Student: The target is Toluene tolerance protein from Campylobacterota: MIKKLLTLLLLSGIFAHAIEEQNIKTVMDTRVSKILSILKNSSLSQTQKEQQSIVLIDDVFDYNTMSQISLGRQWTTLSAGEKAQFIKAFERKIKYSYLDKLRLYNNQKVILGNSKKIKPNRIVFDAQVIGTDDTYKVEYLFYKNTTNNQWYIYDVVLVGVSIIQTYRNQFAEFLKTKSITELTKSL

The starting minibinder is: LTDYLKALKKAQKKIKKKYGKAYDKVYNFDVYGNDDDDDYIDNNKDYKKVFKAVSKAAKKVDKKFFGH

Predicted starting complex, target first:
Amino acid sequence: MIKKLLTLLLLSGIFAHAIEEQNIKTVMDTRVSKILSILKNSSLSQTQKEQQSIVLIDDVFDYNTMSQISLGRQWTTLSAGEKAQFIKAFERKIKYSYLDKLRLYNNQKVILGNSKKIKPNRIVFDAQVIGTDDTYKVEYLFYKNTTNNQWYIYDVVLVGVSIIQTYRNQFAEFLKTKSITELTKSL
Amino acid sequence: LTDYLKALKKAQKKIKKKYGKAYDKVYNFDVYGNDDDDDYIDNNKDYKKVFKAVSKAAKKVDKKFFGH
């Protein structure tokens, strides 16, 4: 009875709090360092660099939540089938957009910052890309998924420009005159 | 990479200058604070204008660098 109570106390107390903050910074430090190492590896083809880099982002990006935010209120009008097709198409769009930016990498220095909690379930993690005359802030927006209590990236902000909110505006314009099926095909 | 980020930053600064304090209020609310508040976003006229302008400028930059 005492051993069961001790095990339960240790799991609930230490695991929930420590993993939340330490997990985000440690995961980001590790993932970014690995991606940069891949991009700098002259033994890899560009295709190999891209394939290996995508694997490192797939389990930290929440494409479902990104899709929901990008459609706003229109999301609730979709059937389950329409949602599934849109998520699949938008996931590809986000991946290609990320790879486009990785192809522009040319050994720029990247300085990783820290996490900052902005809501109980929202954290911002920042980084800086160092240029010749300026620095460029990149911010990763995390939310806590209530299903598995893990943190995922739901948006990336490039020098103050939100990627997901940019798509939201584009999709809202598109859907004024076209269907969700047409939007999904266009992605 | 830094050329692309510089172009984005220049475009974002131009929009910020055009809309002034309205940009700062609306942009920070949407990007960092209430990104899942569809009711506020849908009912705020200045938010729609500012974010539409940023989104159009970002799309033009992306087309310049990636063709799409």
């Amino acid at each position: 009875m005492i051993k069961k109570l001790l095990t339960l106390l240790l799991l609930s107390g230490i695991f929930a709090h420590a993993i939340e903050e330490q997990n985000i910074k440690t995961v980001m430090d590790t993932r970014v360092s690995k991606i940069l190492s891949i991009l700098k590896n002259s033994s890899l083809s560009q295709t190999q660099k891209e394939q290996q880099s995508i694997v490192l982002i797939d389990d930290v990006f929440d494409y479902n939540t990104m899709s929901q935010i990008s459609l706003g209120r229109q999301w609730t009008t979709l059937s389950a089938g329409e949602k599934a097709q849109f998520i699949k198409a938008f996931e590809r769009k986000i991946k290609y957009s990320y790879l486009d930016k990785l192809r522009l990498y040319n050994n720029q220095k990247v300085i990783l910052g820290n996490s900052k909690k902005i809501k109980p379930n929202r954290i911002v993690f920042d980084a800086q890309v160092i240029g010749t005359d300026d620095t460029y802030k990149v911010e990763y927006l995390f939310y806590k998924n209530t299903t598995n209590n893990q943190w995922y990236i739901y948006d990336v902000v490039l020098v103050g420009v939100s990627i997901i909110q940019t798509y939201r505006n584009q999709f809202a314009e598109f859907l004024k005159t076209k269907s969700i099926t047409e939007l999904t095909k266009s992605l | 990479l830094t050329d692309y980020l510089k172009a984005l930053k220049k475009a974002q600064k131009k929009i910020k200058k055009k809309y002034g304090k309205a940009y700062d209020k609306v942009y920070n609310f949407d990007v960092y604070g209430n990104d899942d508040d569809d009711d506020y976003i849908d009912n705020n006229k200045d938010y729609k204008k500012v974010f539409k302008a940023v989104s159009k400028a970002a799309k033009k930059v992306d087309k310049k660098f990636f063709g799409h």

Tutor: All structures and binding effects here are inferred by computation, not observed.

Student: What happens with D to Q at binder position 35 and F to M at position 51?

Tutor: The design comes out ahead in the prediction and becomes the baseline. Loop residue D35 has no steady contact, whereas Q35 hydrogen-bonds to target D155 and S162 and rests against Y154 and Q165. M51 only grazes target Q165, where F51 packs. Neither edit can be credited alone.

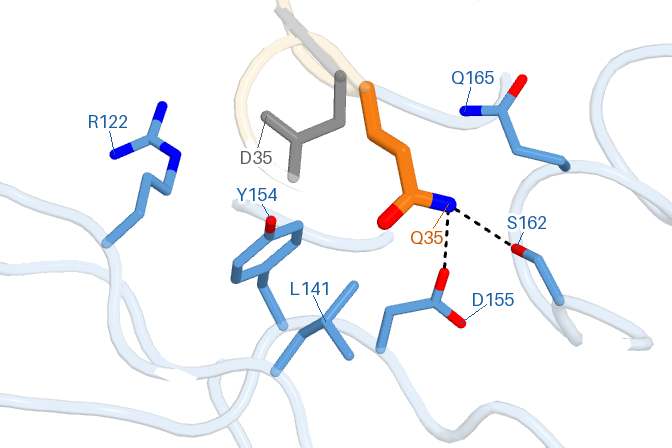
D to Q at position 35 near target D155 and S162, with the old side chain gray, the new orange and target residues blue. Only one of the repeated predictions is pictured each time, with dashes for its possible hydrogen bonds; some don't hold up in repeat predictions, and the text doesn't count them.

Student: And L to N at position 5, with F to Y at position 66?

Tutor: This falls far behind in the prediction, so the baseline stays. In helix 1, L5 lies against target V129 and Y136, while N5 trades V129 for V159. Y66 keeps the contacts of F66. A polar amide in a hydrophobic patch is the likelier cost, though the edits are not separated.

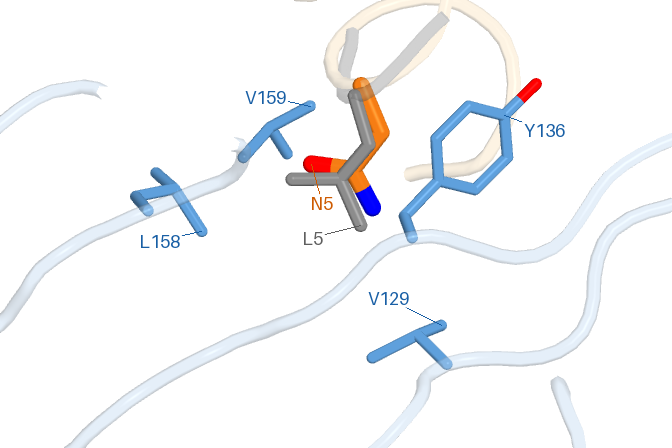
L to N at position 5, with target V129, Y136 and V159.

Student: What about D to N at position 38?

Tutor: The prediction is about level. This helix 3 residue still touches target G72 and R73, and a hydrogen bond replaces its salt bridge to R168, perhaps compensating. Level designs are not carried forward.

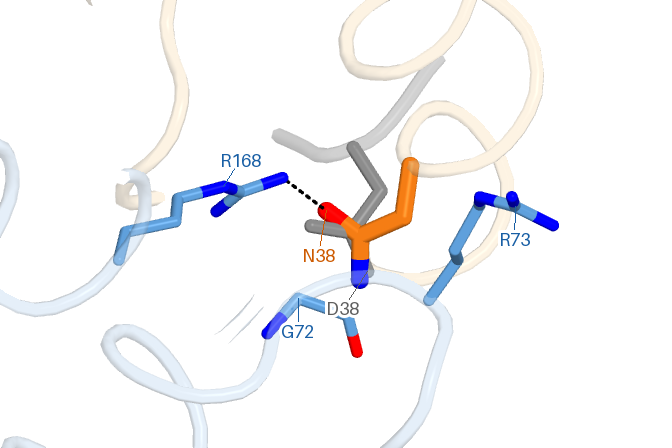
D to N at position 38, with target G72, R73 and R168.

Student: Q to F at position 35, plus D to Y at position 38?

Tutor: Together they are computed to be neutral. F35 gives up side-chain hydrogen bonds but spreads across target I69, Y143 and Y154. Y38 loses the salt bridge to target R168 and reaches T76. Added packing may offset the polar losses.

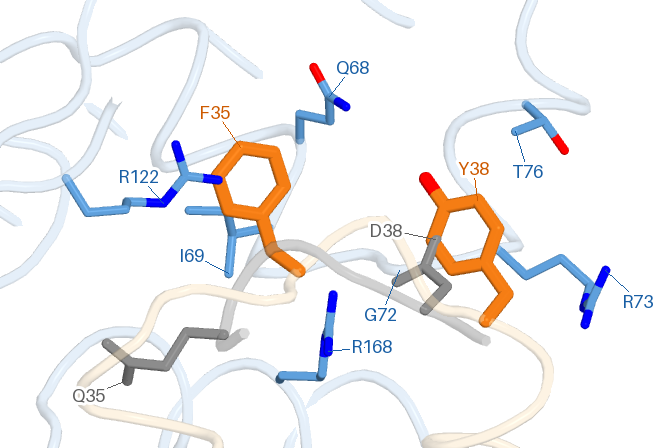
Q to F at position 35 and D to Y at position 38, with target I69, R73 and R168.

Student: How does D to I at position 30 fare?

Tutor: It is computed to be favorable and joins the baseline. D30, in helix 2, has no stable partner, while I30 sits against target S162 and Q165. Isoleucine plausibly covers this surface without the cost of burying a charge, although contacts elsewhere shift too.

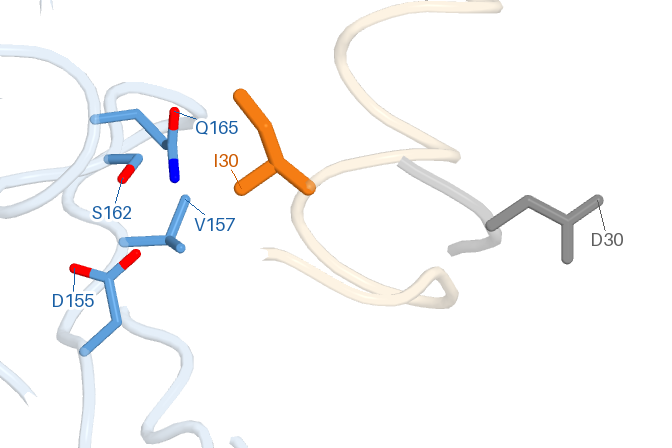
D to I at position 30 near target S162 and Q165, with the old binder overlaid on the new pose.

Student: Q to V at position 35?

Tutor: Little changes in the prediction. Valine keeps contact with target Y154 but loses the hydrogen bonds to D155 and Q165, suggesting those bonds are dispensable.

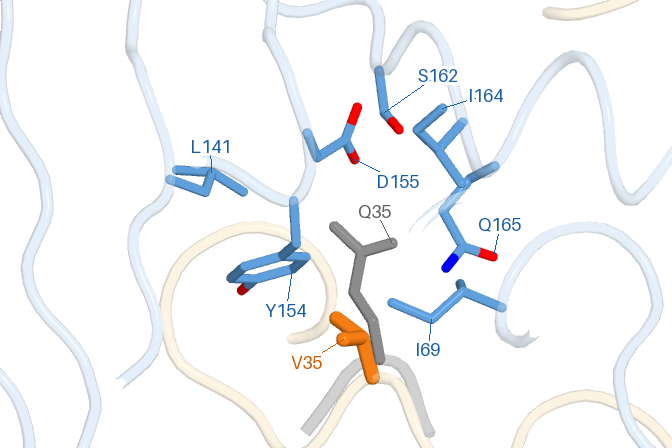
Q to V at position 35, with target Y154, D155 and Q165.

Student: I to Y at position 41?

Tutor: It comes out even with the baseline. Both residues lean on target R168 from helix 3. Tyrosine adds a hydrogen bond to target Q165, but binder Q35 loses its own, so the effects may cancel.

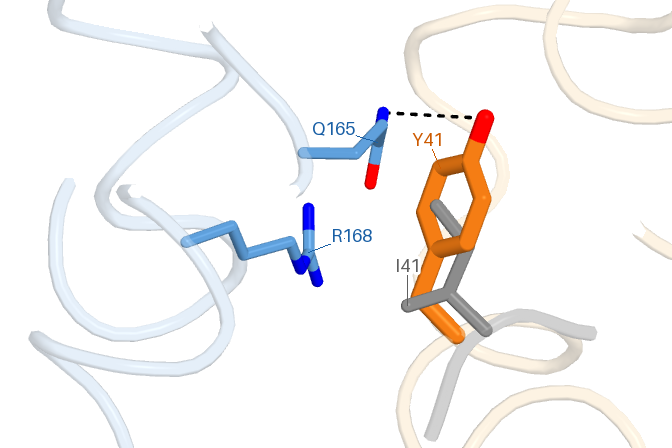
I to Y at position 41, with target Q165 and R168.

Student: What of D to L at position 36 and F to L at position 65?

Tutor: The computed result is about the same. In the loop, L36 exchanges a faint contact with target R122 for packing against Q68 and I69. In helix 4, L65 loses a marginal contact with target L104.

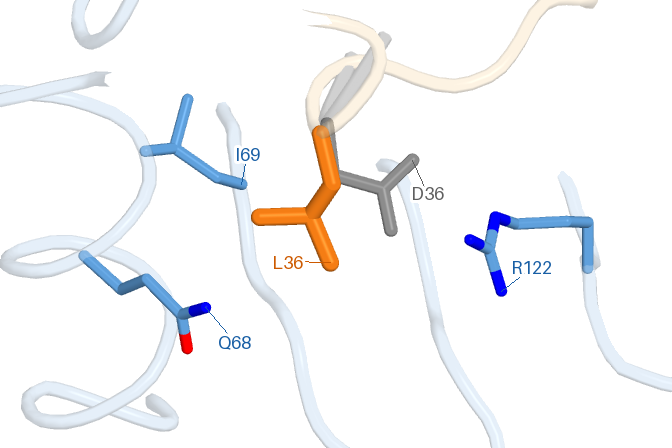
D to L at position 36, with target Q68, I69 and R122.

Student: N to G at position 34, with Q to D at position 35?

Tutor: The prediction is a near tie. G34 drops a slight contact with target K119, while D35 forms a salt bridge to target R122 and a hydrogen bond to Y154. In this setting, even the original aspartate finds partners.

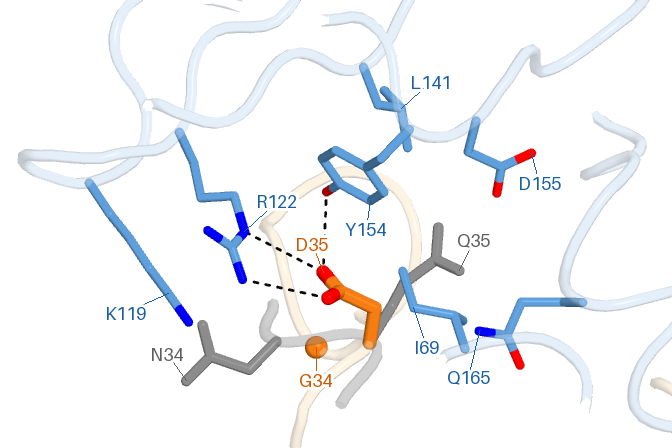
N to G at position 34 and Q to D at position 35, with target K119, R122 and Y154.

Student: K to M at position 52?

Tutor: That edit is computed to be neutral. Lysine brushes target N169 from helix 4, and methionine meets E173 instead, with no evident benefit.

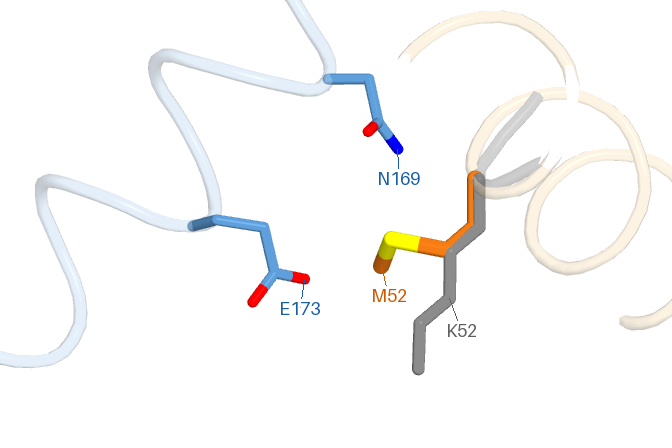
K to M at position 52, with target N169 and E173.

Student: T to V at position 2 and K to L at position 6?

Tutor: They come out level in the prediction. Both helix 1 positions stay against target Y136, and V2 adds target Q108 and G131. Extra hydrophobicity here appears to bring little.

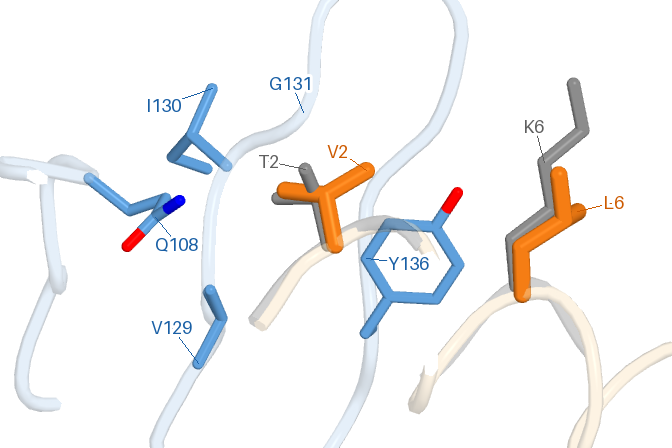
T to V at position 2 and K to L at position 6, with target Q108, G131 and Y136.

Student: H to N at position 68?

Tutor: The prediction hardly moves. The binder's terminal residue loses its hydrogen bond to target D100, which suggests that bond contributes little.

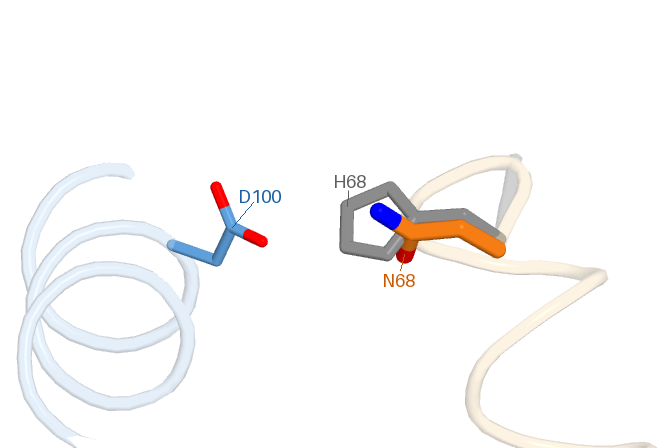
H to N at position 68, with target D100.

Student: How about K to H at position 9 and Y to D at position 32?

Tutor: The pair comes out ahead in the prediction, and both enter the baseline. H9 stays against target Y136 and V159 but loses lysine's bonds to D134 and T135. D32 only skims target I118, where tyrosine packs. Nearby, the backbone of binder G33 gains hydrogen bonds to target K119 and R122. A better-seated loop may outweigh the losses, but neither edit is isolated.

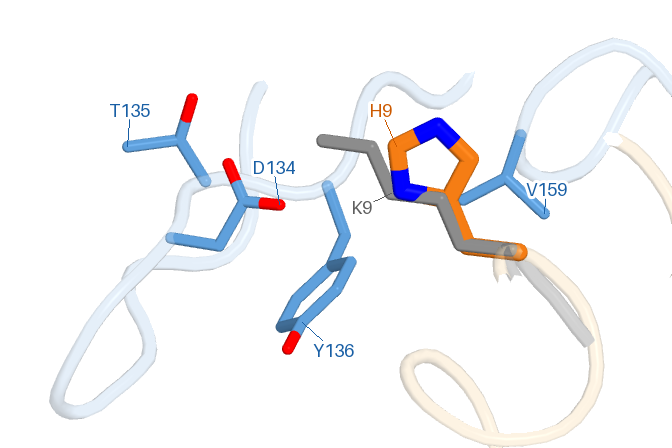
K to H at position 9, with target D134, Y136 and V159.

Student: G to E at position 33?

Tutor: It is computed to be unfavorable, so glycine stays. The backbone keeps its bond to target K119 but loses the one to R122, and binder N34 loses its bond to K119. Glycine may permit a loop shape that glutamate adopts less easily.

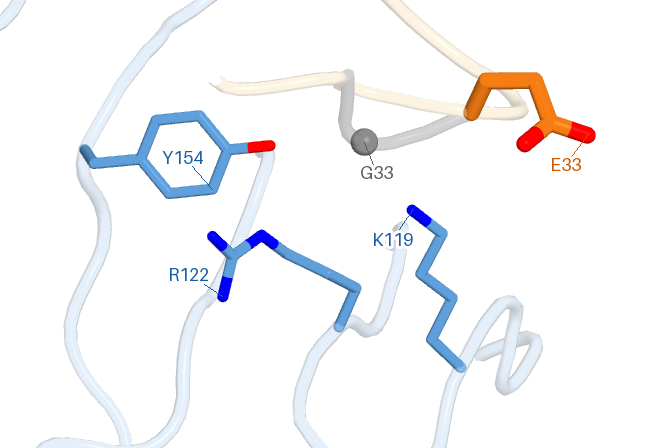
G to E at position 33, with target K119 and R122.

Student: D to L at position 38, with M to H at position 51?

Tutor: This design comes out behind in the prediction and is dropped. L38 touches target Q165 but gives up G72, R73 and the R168 salt bridge. H51 retains contact with target Q165 and adds a bond to its backbone. Losing the polar partner for R168 could explain the result, but histidine may contribute too.

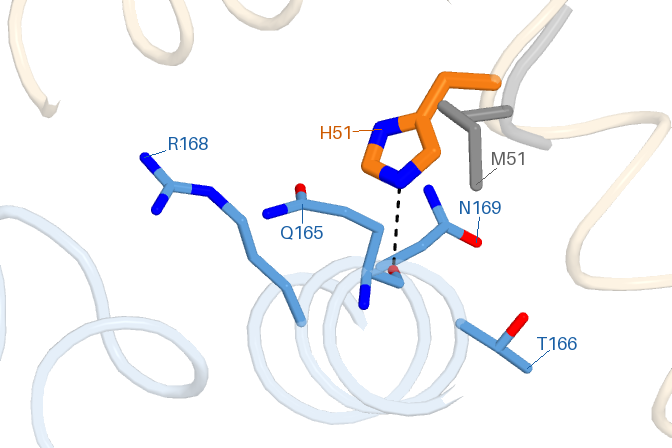
M to H at position 51, with target Q165 and N169.

Student: D to A at position 39?

Tutor: The computed outcome is essentially unchanged, although the salt bridge to target R73 disappears. Binder D42 also pairs with that arginine, possibly making D39 redundant.

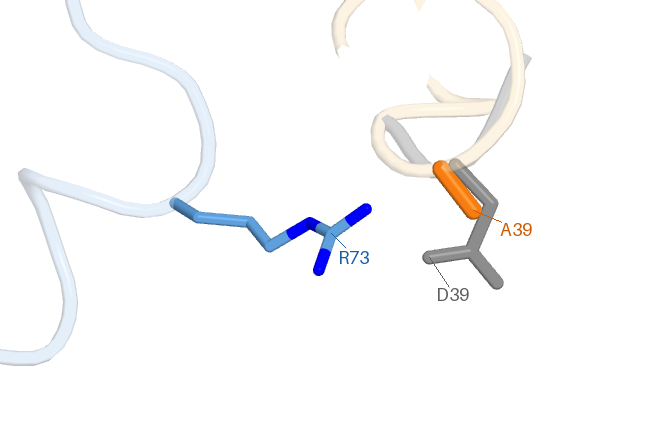
D to A at position 39, with target R73.

Student: Q to Y at position 12 and Y to N at position 23?

Tutor: They are about even in the prediction. Y12 keeps contact with target V161 and adds G160, while N23 loses a hydrogen bond to the G160 backbone. The gain and loss may balance.

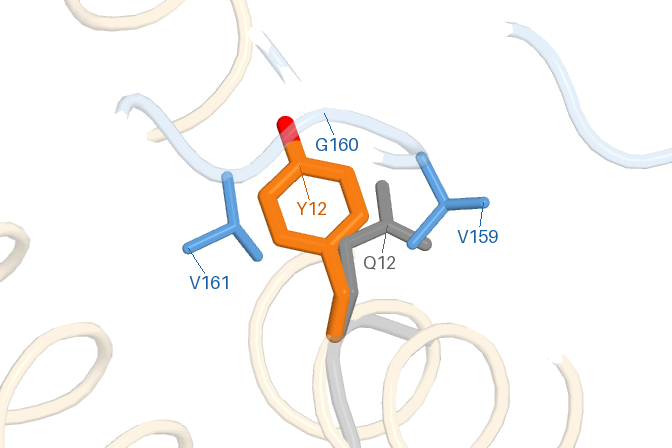
Q to Y at position 12, with target G160 and V161.

Student: K to R at position 6, with F to Y at position 65?

Tutor: These are computed to be neutral. Arginine preserves lysine's salt bridge to target D133 and its packing against Y136. Position 65 goes from slight contact to no steady contact.

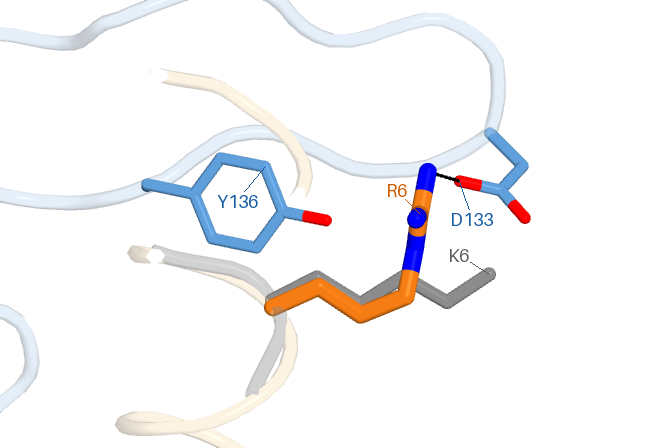
K to R at position 6, with target D133 and Y136.

Student: Which design is best overall?

Tutor: The baseline carrying H9, I30, D32, Q35 and M51, which comes out far ahead of the start in the prediction and has a confidently modelled interface: LTDYLKALHKAQKKIKKKYGKAYDKVYNFIVDGNQDDDDYIDNNKDYKKVMKAVSKAAKKVDKKFFGH

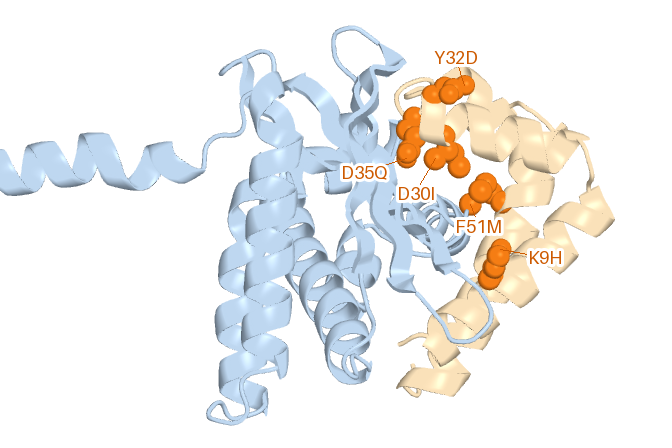
The final complex, with the target pale blue, the binder pale orange and side chains that differ from the start as orange spheres.

Student: What does this target want from a binder?

Tutor: The predictions favor hydrophobic side chains at binder positions 1, 5 and 8, against the patch formed by target L104, V129, Y136 and V159. They favor isoleucine over aspartate at position 30, beside target S162 and Q165, and glycine over glutamate at position 33, whose backbone meets target K119 and R122. Acidic residues in helix 3 face target R73 and R168, though the charge at position 38 or 39 can be spared individually. Q35 with M51, and H9 with D32, are supported only as pairs, and position 35 accepts varied chemistry.

The predictions argue against glutamate at position 33, asparagine at 5 combined with tyrosine at 66, and leucine at 38 combined with histidine at 51. They favor preserving the hydrophobic patch and the loop's backbone bonds, while added contacts at positions 2, 36 and 52 show no clear gain.